# Reading a Nanobody Interface on a Mildew Effector Candidate

The target is a putative candidate secreted effector protein from *Blumeria graminis* f. sp. *hordei*, the fungus that causes powdery mildew on barley. The chain shown may be one domain of it. The binder is a nanobody, a single antibody domain that reads its target mainly through three loops, CDR1, CDR2 and CDR3.

Target sequence: MKFSNTASIATLAGLSLLMPAVYGKLMYECWDSTRFEIETIRYYALHASPENTTVLDPTYDDGKIYGVFHFTKSVNSKENKYSVQTVEKEPFIRLFDMTSLARECHIRDLND

Starting binder sequence: EVQLVESGGGLVQAGGSLRLSCVASGIIFSLKFMAWYRQPPGNERDWVATIFGDSTRYADSVKGRFTVSRDNAKNTLYLQMNSLEPEDTATYYCWDVLLGIWGQGTLVTVSS

Predicted structure:
């Protein structure tokens, strides 16, 4: 992702840790509307490791994947599977719903 | 509470060198993935360098001139800037990728 919205998001995200009322609540949102707090995904990213990578994990054409962490969550009485990647270029952390075909989840600004 | 504080900025002539420091305070468990950004006057914040574990990466505009390093004993991230040019004039920020926090910045002015 060339210049990504990271400069704007990173600036607001940095301010939101100190001034959360400056903008809405940032969360990861997957295609089925499942949501994760940013801090939860960052915690999983802390535990990402290259030896966790499988052939099912998405590739990253823009550079190196530093590590992967897999986790599950029960959604509507079904077990969903997820993959967190740490990558060398912005936005540095990618989240995927892996339950069927890998689908990237994206950060959304959810105004409360 | 974790805080990042940059220092070491100042006025320097073209061709000169500066070493910036970013000191982390509070409970530190994620200095593993750190970045330097800079914001030239009147411009957006640009990525400069990343360190992940022992792996480093640099923007093309600074390769060979800038070096990022980390001293875990001092909870400090460094940016050694050599062969400075007027276009390197900016406020420099460190960023902890996994905590999602920014420092307050340190100004570097490179005069011709």
């Amino acid at each position: 992702m060339k210049f990504s919205n990271t400069a704007s998001i990173a600036t607001l995200a940095g301010l939101s840790l100190l001034m959360p009322a400056v903008y809405g609540k940032l969360m990861y949102e997957c295609w089925d509307s499942t949501r994760f707090e940013i801090e939860t995904i960052r915690y999983y990213a802390l535990h990402a490791s290259p030896e966790n990578t499988t052939v099912l994990d998405p590739t990253y054409d823009d550079g190196k994947i530093y590590g992967v962490f897999h986790f599950t969550k029960s959604v509507n009485s079904k077990e969903n599977k997820y993959s967190v990647q740490t990558v060398e270029k912005e936005p540095f952390i990618r989240l995927f719903d892996m339950t069927s075909l890998a689908r990237e989840c994206h950060i959304r600004d959810l105004n409360d | 509470e974790v805080q990042l504080v940059e220092s070491g900025g100042g006025l320097v002539q073209a061709g000169g060198s500066l070493r910036l420091s970013c000191v982390a305070s509070g409970i530190i468990f994620s200095l593993k993935f750190m970045a330097w950004y800079r914001q030239p006057p009147g411009n957006e914040r640009d990525w400069v360098a990343t360190i992940f574990g022992d792996s480093t990466r640099y923007a093309d505009s600074v390769k060979g001139r800038f070096t990022v390093s980390r001293d875990n004993a001092k909870n400090t991230l460094y940016l050694q800037m050599n062969s400075l040019e007027p276009e390197d004039t900016a406020t420099y920020y460190c960023w902890d990728v996994l905590l999602g926090i920014w420092g307050q910045g340190t100004l570097v002015t490179v005069s011709s």

Residues are numbered sequentially along each chain, not by an antibody scheme. Every structure and every effect on binding described here is computed, not measured at the bench.

## The site before any substitution

In the starting model, the binder's Phe33 (CDR1) lies against the target's Tyr66 and Phe92. Phe52 (CDR2) also meets Tyr66, while Trp95 and Val97 (CDR3) cover Phe92. Arg57 (CDR2) rests on Glu88 and Lys89 of the target, and framework Tyr37 hydrogen-bonds to Glu90. Farther along, Leu98 (CDR3) touches Ala45 and Leu46, Ile101 (CDR3) touches Leu17, and framework Trp102 reaches Ala10 and Gly14. The target thus offers an aromatic patch flanked by charged residues. This design is the first template; a variant replaces it only if it is superior by the score.

## CDR1 and the tip of CDR3

The binder's Phe33 sits in CDR1. How does the substitution Phe33Tyr compare with the template?

Result: Phe33Tyr is far inferior by the score, and the template stays. Phe33 packs against the target's Tyr66 and Phe92; with tyrosine, the model finds no placement it can trust. The added hydroxyl probably suits this greasy, aromatic contact poorly.

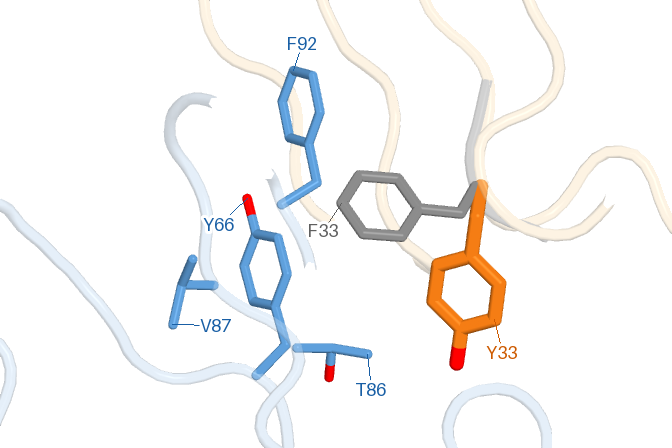
Phe33Tyr laid onto the earlier design's pose, with the old side chain gray, the new one orange, and target residues Tyr66, Thr86, Val87 and Phe92 blue. Only one of the repeated predictions is pictured each time, with dashes for its possible hydrogen bonds; some don't hold up in repeat predictions, and the text doesn't count them.

Leu99 lies near the tip of CDR3. What does the substitution Leu99Asn do?

Result: By the score, Leu99Asn is inferior, so the template is kept. Leu99 only grazes the target's Arg42, and the asparagine variant has no reliable modelled placement. So slight a contact does not explain the loss.

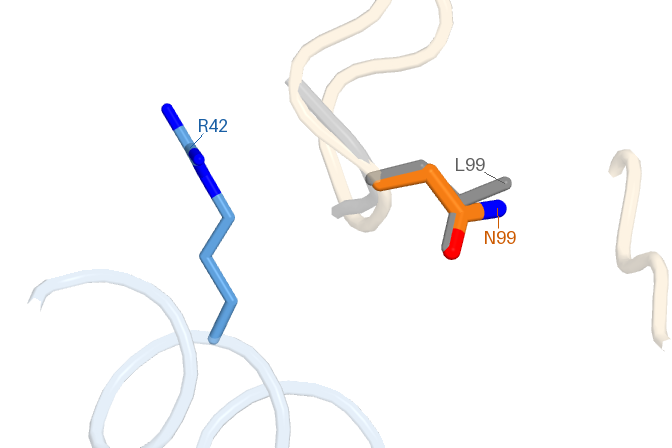
Leu99Asn laid onto the earlier design's pose, with target residue Arg42.

Next along CDR3 is Gly100, which has no side chain. Does Gly100Glu, which adds a negative charge, help or hurt?

Result: The variant is inferior by the score, and the template is unchanged. Gly100 lightly brushes the target's Ala13, Leu17 and Arg42. Glutamate could in principle pair with Arg42, but the model gives no dependable placement, so the contacts leave the result unexplained.

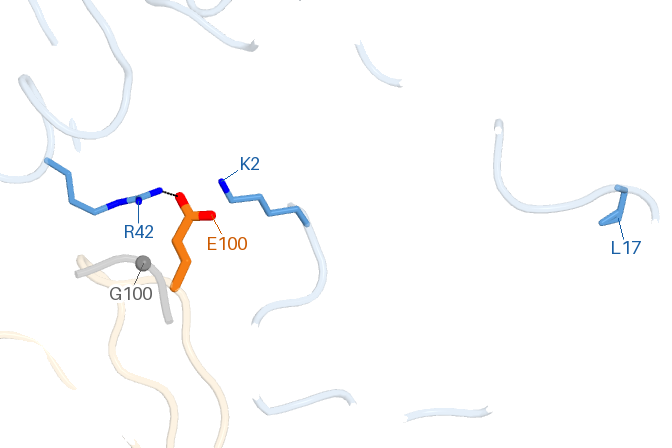
Gly100Glu, with target residues Lys2, Leu17 and Arg42.

## CDR2 across Tyr66 and Glu88

Ser55 is a small CDR2 residue. What follows from the substitution Ser55Pro?

Result: Ser55Pro proves far inferior by the score; the template remains. Ser55 makes only a marginal contact with the target's Tyr66, and no trustworthy placement emerges for the proline variant. Proline is bulkier and more rigid than serine, which may not suit this spot.

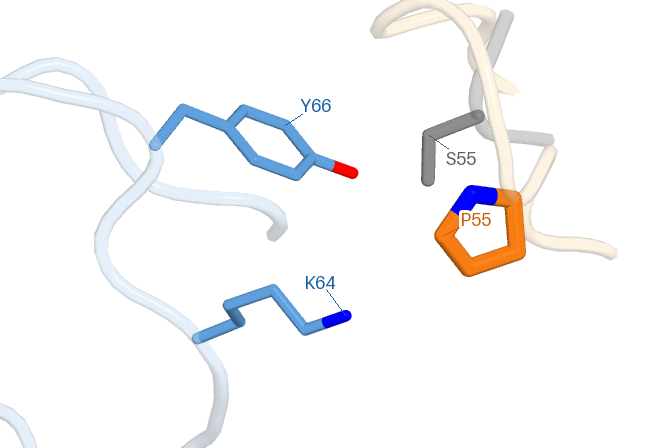
Ser55Pro laid onto the earlier design's pose, with target residues Lys64 and Tyr66.

Arg57 sits toward the end of CDR2. How does Arg57Ser, which trades a long positive side chain for a short polar one, fare?

Result: Arg57Ser is superior by the score and becomes the new template. Arg57 packs on the target's Glu88 and Lys89, with its charge close to the like charge of Lys89. Ser57 instead hydrogen-bonds to Tyr66 and Glu88 while still touching Glu88. Relief from the like-charge clash is a plausible reason.

The binder also shifts as a whole. Lys32 now packs on Leu46 and hydrogen-bonds to its backbone, and Ala35 reaches Phe92, while Leu98 leaves Ala45 and Trp102 leaves Gly14. These changes may contribute too.

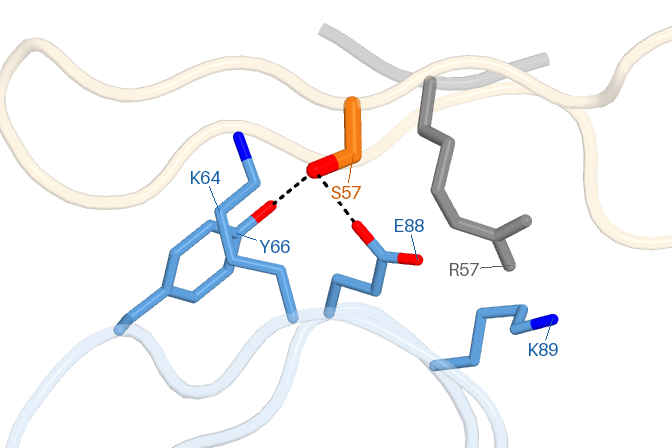
Arg57Ser, with target residues Lys64, Tyr66, Glu88 and Lys89.

Phe52 is an aromatic CDR2 residue. Can Phe52Tyr, which keeps the ring and adds a hydroxyl, match the new template?

Result: It cannot; the variant is inferior by the score, and the Arg57Ser template stays. Phe52 packs on the target's Ala48, Tyr66 and Thr86, whereas Tyr52 keeps only Tyr66. The shifted placement regains Leu98 on Ala45 but loses Lys32 on Leu46 and Ala35 on Phe92. The extra polarity may fit this mostly nonpolar contact less well.

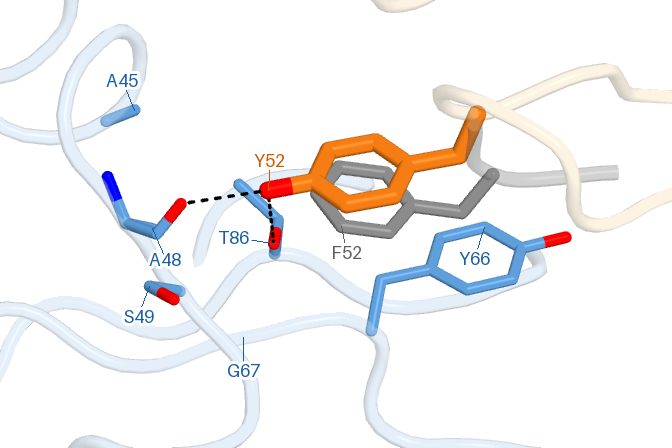
Phe52Tyr, with target residues Ala45, Ala48, Ser49, Tyr66, Gly67 and Thr86.

Back at Ser55, what does a larger ring do in Ser55His?

Result: Ser55His is far inferior by the score, leaving the template in place. Both serine and histidine pack on the target's Tyr66, so the local contact survives. The binder shifts, however, and Lys32 loses Leu46, Ala35 loses Phe92 and Thr50 loses Tyr66. Histidine's greater bulk may force that shift.

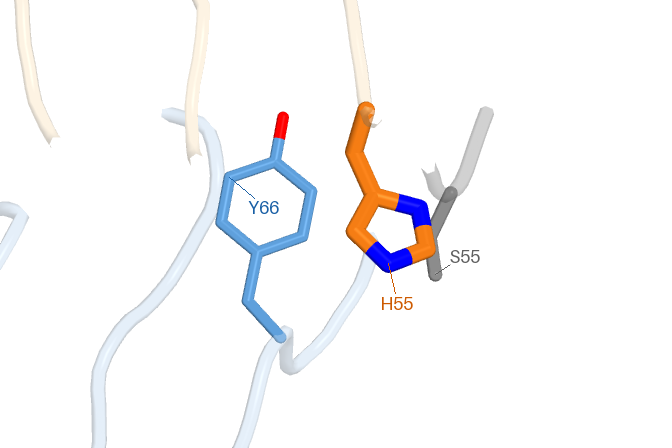
Ser55His, with target residue Tyr66.

## CDR1 and CDR3 on the shifted template

Phe33 now has a slightly different setting. What happens with Phe33Ile, which removes the aromatic ring?

Result: By the score the variant is far inferior, and the template holds. Phe33 now packs on the target's Thr86 as well as Tyr66 and Phe92; for isoleucine, no placement is credible. Losing the aromatic ring beside two target aromatics is a likely cause.

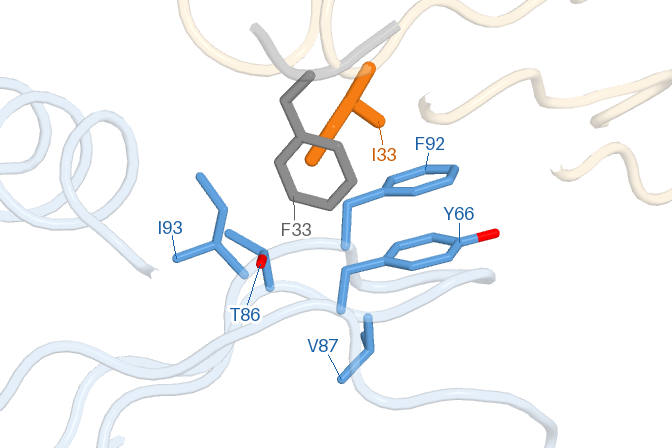
Phe33Ile, with target residues Tyr66, Thr86, Val87, Phe92 and Ile93.

Does Phe33Tyr, which does keep a ring, do better on this template?

Result: Phe33Tyr is again far inferior by the score, so nothing is carried forward. Phe33's contacts with Tyr66, Thr86 and Phe92 give way to a model without a settled placement. As before, the added polarity is the likeliest culprit.

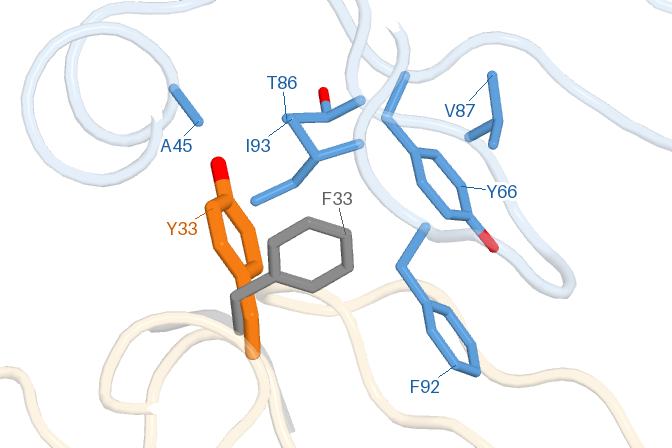
Phe33Tyr on the Arg57Ser template, with target residues Ala45, Tyr66, Thr86, Val87, Phe92 and Ile93.

At the tip of CDR3, how does the small, polar substitution Leu99Ser compare?

Result: Leu99Ser ranks as inferior by the score, and the template stays. Leu99 skims the target's Arg42; Ser99 has no lasting contact. After a shift, Leu98 gains Arg42, but Ala35 and Thr50 both lose Phe92. Those losses fit the result, though why this substitution triggers them is unclear.

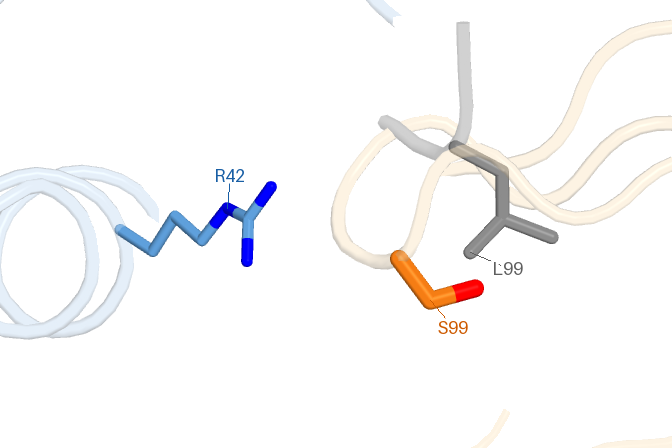
Leu99Ser, with target residue Arg42.

## The start and middle of CDR2

Thr50 opens CDR2. What becomes of the interface with Thr50Ile, a bulkier and fully nonpolar choice?

Result: The variant is far inferior by the score, and the template is retained. Thr50 packs on the target's Tyr66, Glu88 and Phe92, and its side chain hydrogen-bonds to the backbone of Glu88. Isoleucine cannot make that bond, and its model lacks a convincing placement.

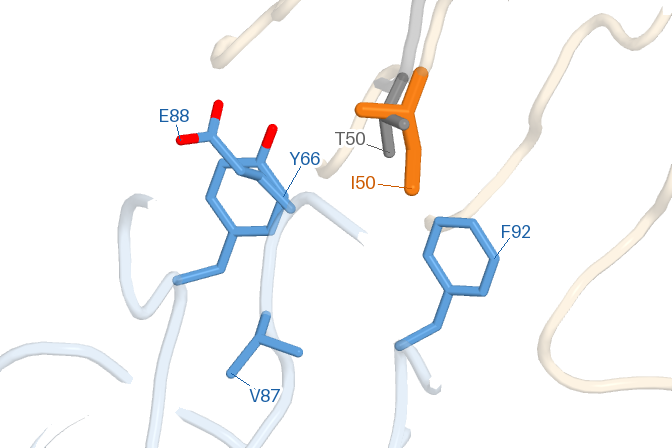
Thr50Ile, with target residues Tyr66, Val87, Glu88 and Phe92.

Valine is close to threonine in size but has no hydroxyl. Is Thr50Val tolerated?

Result: Thr50Val is inferior by the score, so the template does not change. Val50 still packs on Tyr66, Glu88 and Phe92, but the hydrogen bond to the Glu88 backbone is gone, as is Ala35's contact with Phe92. The missing bond is the simplest explanation.

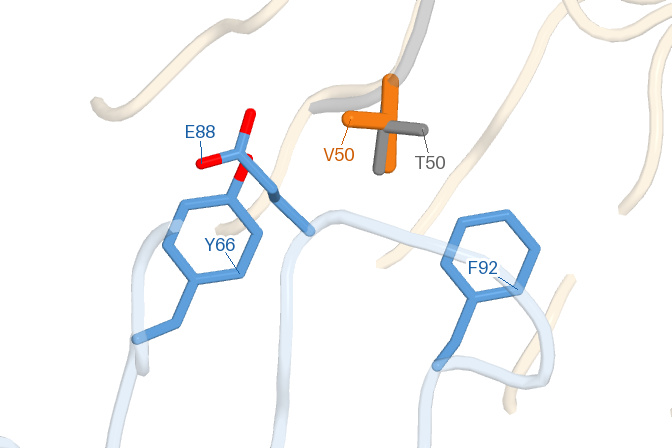
Thr50Val, with the old binder laid onto the new pose and target residues Tyr66, Glu88 and Phe92.

Could a tyrosine at position 55 stack usefully, as in Ser55Tyr?

Result: Ser55Tyr is inferior by the score, and the template remains. Serine and tyrosine both pack on the target's Tyr66, yet the binder shifts. The larger side chain may be hard to accommodate, though the listed contacts do not show where the cost falls.

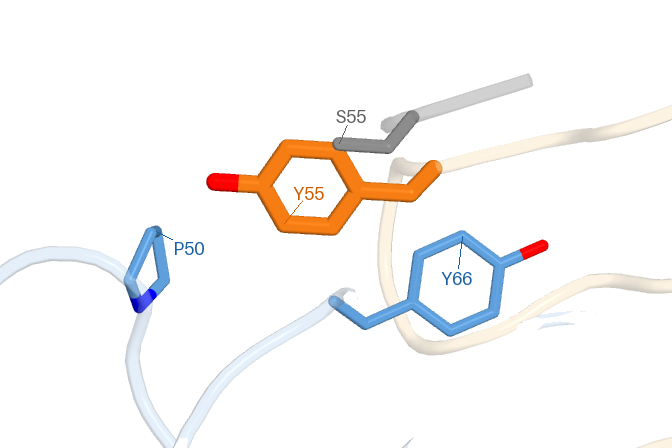
Ser55Tyr, with target residues Pro50 and Tyr66.

## The tip of CDR3 and the aromatic contact

How does Gly100Glu behave on the template that carries Ser57?

Result: Here Gly100Glu is superior by the score, and it joins Arg57Ser in the new template. Gly100 hardly meets the target's Arg42, whereas Glu100 forms a salt bridge with it, and neighbouring Leu98 now packs on Arg42 too. Pairing opposite charges is the likely gain. Why the same substitution fails on the starting design remains unexplained.

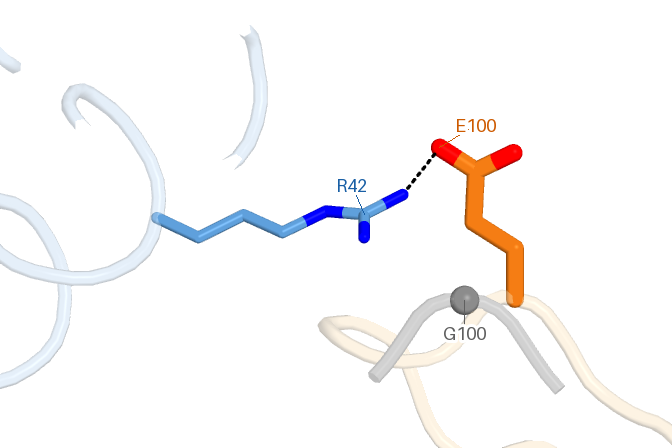
Gly100Glu on the Arg57Ser template, with target residue Arg42.

With Glu100 in place, is Phe33Tyr any better accepted?

Result: No; the variant is far inferior by the score, and the template stands. Phe33 packs on Tyr66, Thr86 and Phe92 of the target, and tyrosine once more yields no placement worth trusting. The aromatic ring alone seems insufficient here; a nonpolar one appears to matter.

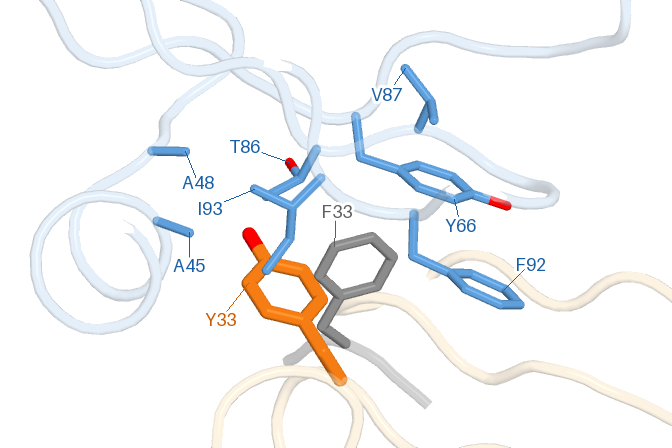
Phe33Tyr on the template carrying Ser57 and Glu100, with target residues Ala45, Ala48, Tyr66, Thr86, Val87, Phe92 and Ile93.

Would a second acid beside Glu100, from Leu99Glu, add anything?

Result: Leu99Glu is level with the template by the score, so it is not carried forward. Neither Leu99 nor Glu99 holds a steady contact with the target, which fits the lack of change.

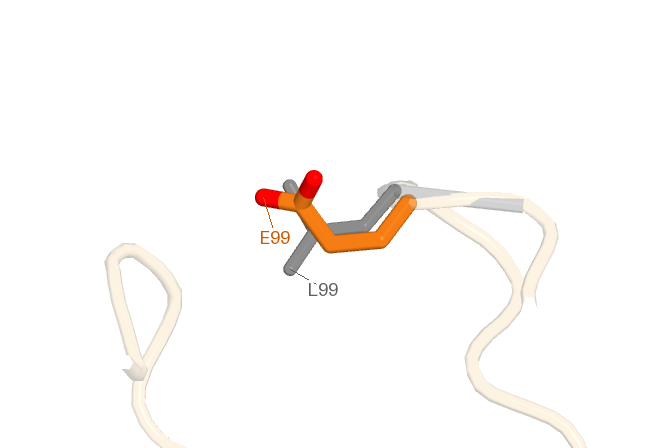
Leu99Glu, with no target residue close enough to be drawn.

## The final design

The best design carries two substitutions, Arg57Ser and Gly100Glu, and is far superior to the starting design by the score. Its modelled interface earns moderate confidence.

Final binder sequence: EVQLVESGGGLVQAGGSLRLSCVASGIIFSLKFMAWYRQPPGNERDWVATIFGDSTSYADSVKGRFTVSRDNAKNTLYLQMNSLEPEDTATYYCWDVLLEIWGQGTLVTVSS

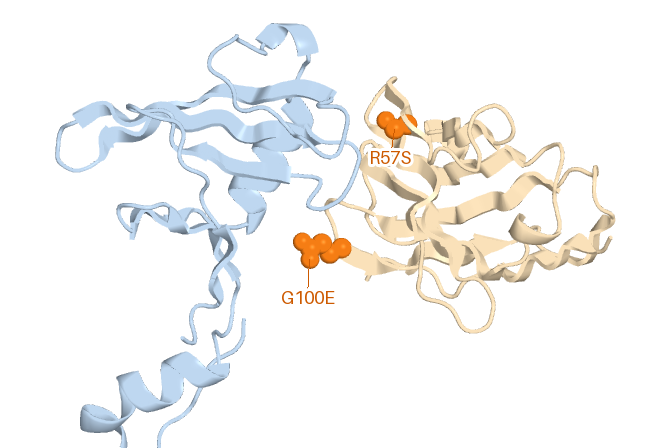
The whole final complex, with the target pale blue, the binder pale orange, and the side chains that differ from the start as orange spheres.

## What this target wants from a binder

The predictions favor a nonpolar aromatic core. Phe33 should stay phenylalanine against the target's Tyr66, Thr86 and Phe92, since both tyrosine and isoleucine rank far lower. Phe52 likewise outranks tyrosine beside Tyr66. Trp95 and Val97 add cover over Phe92, although no variant tests them.

Around that core, small polar side chains are favored. Thr50 combines packing with a hydrogen bond to the Glu88 backbone, and both nonpolar replacements fall behind. Ser55 outranks proline, histidine and tyrosine, so bulk there is best avoided. Ser57 is preferred to arginine, whose positive charge sits near Lys89.

At the edge, an acid at position 100 can pair with Arg42, but its predicted benefit depends on the template: it appears with Ser57 present, not with Arg57. Position 99 gives no clear rule. Asparagine and serine rank lower on earlier templates, while glutamate is neutral on the last.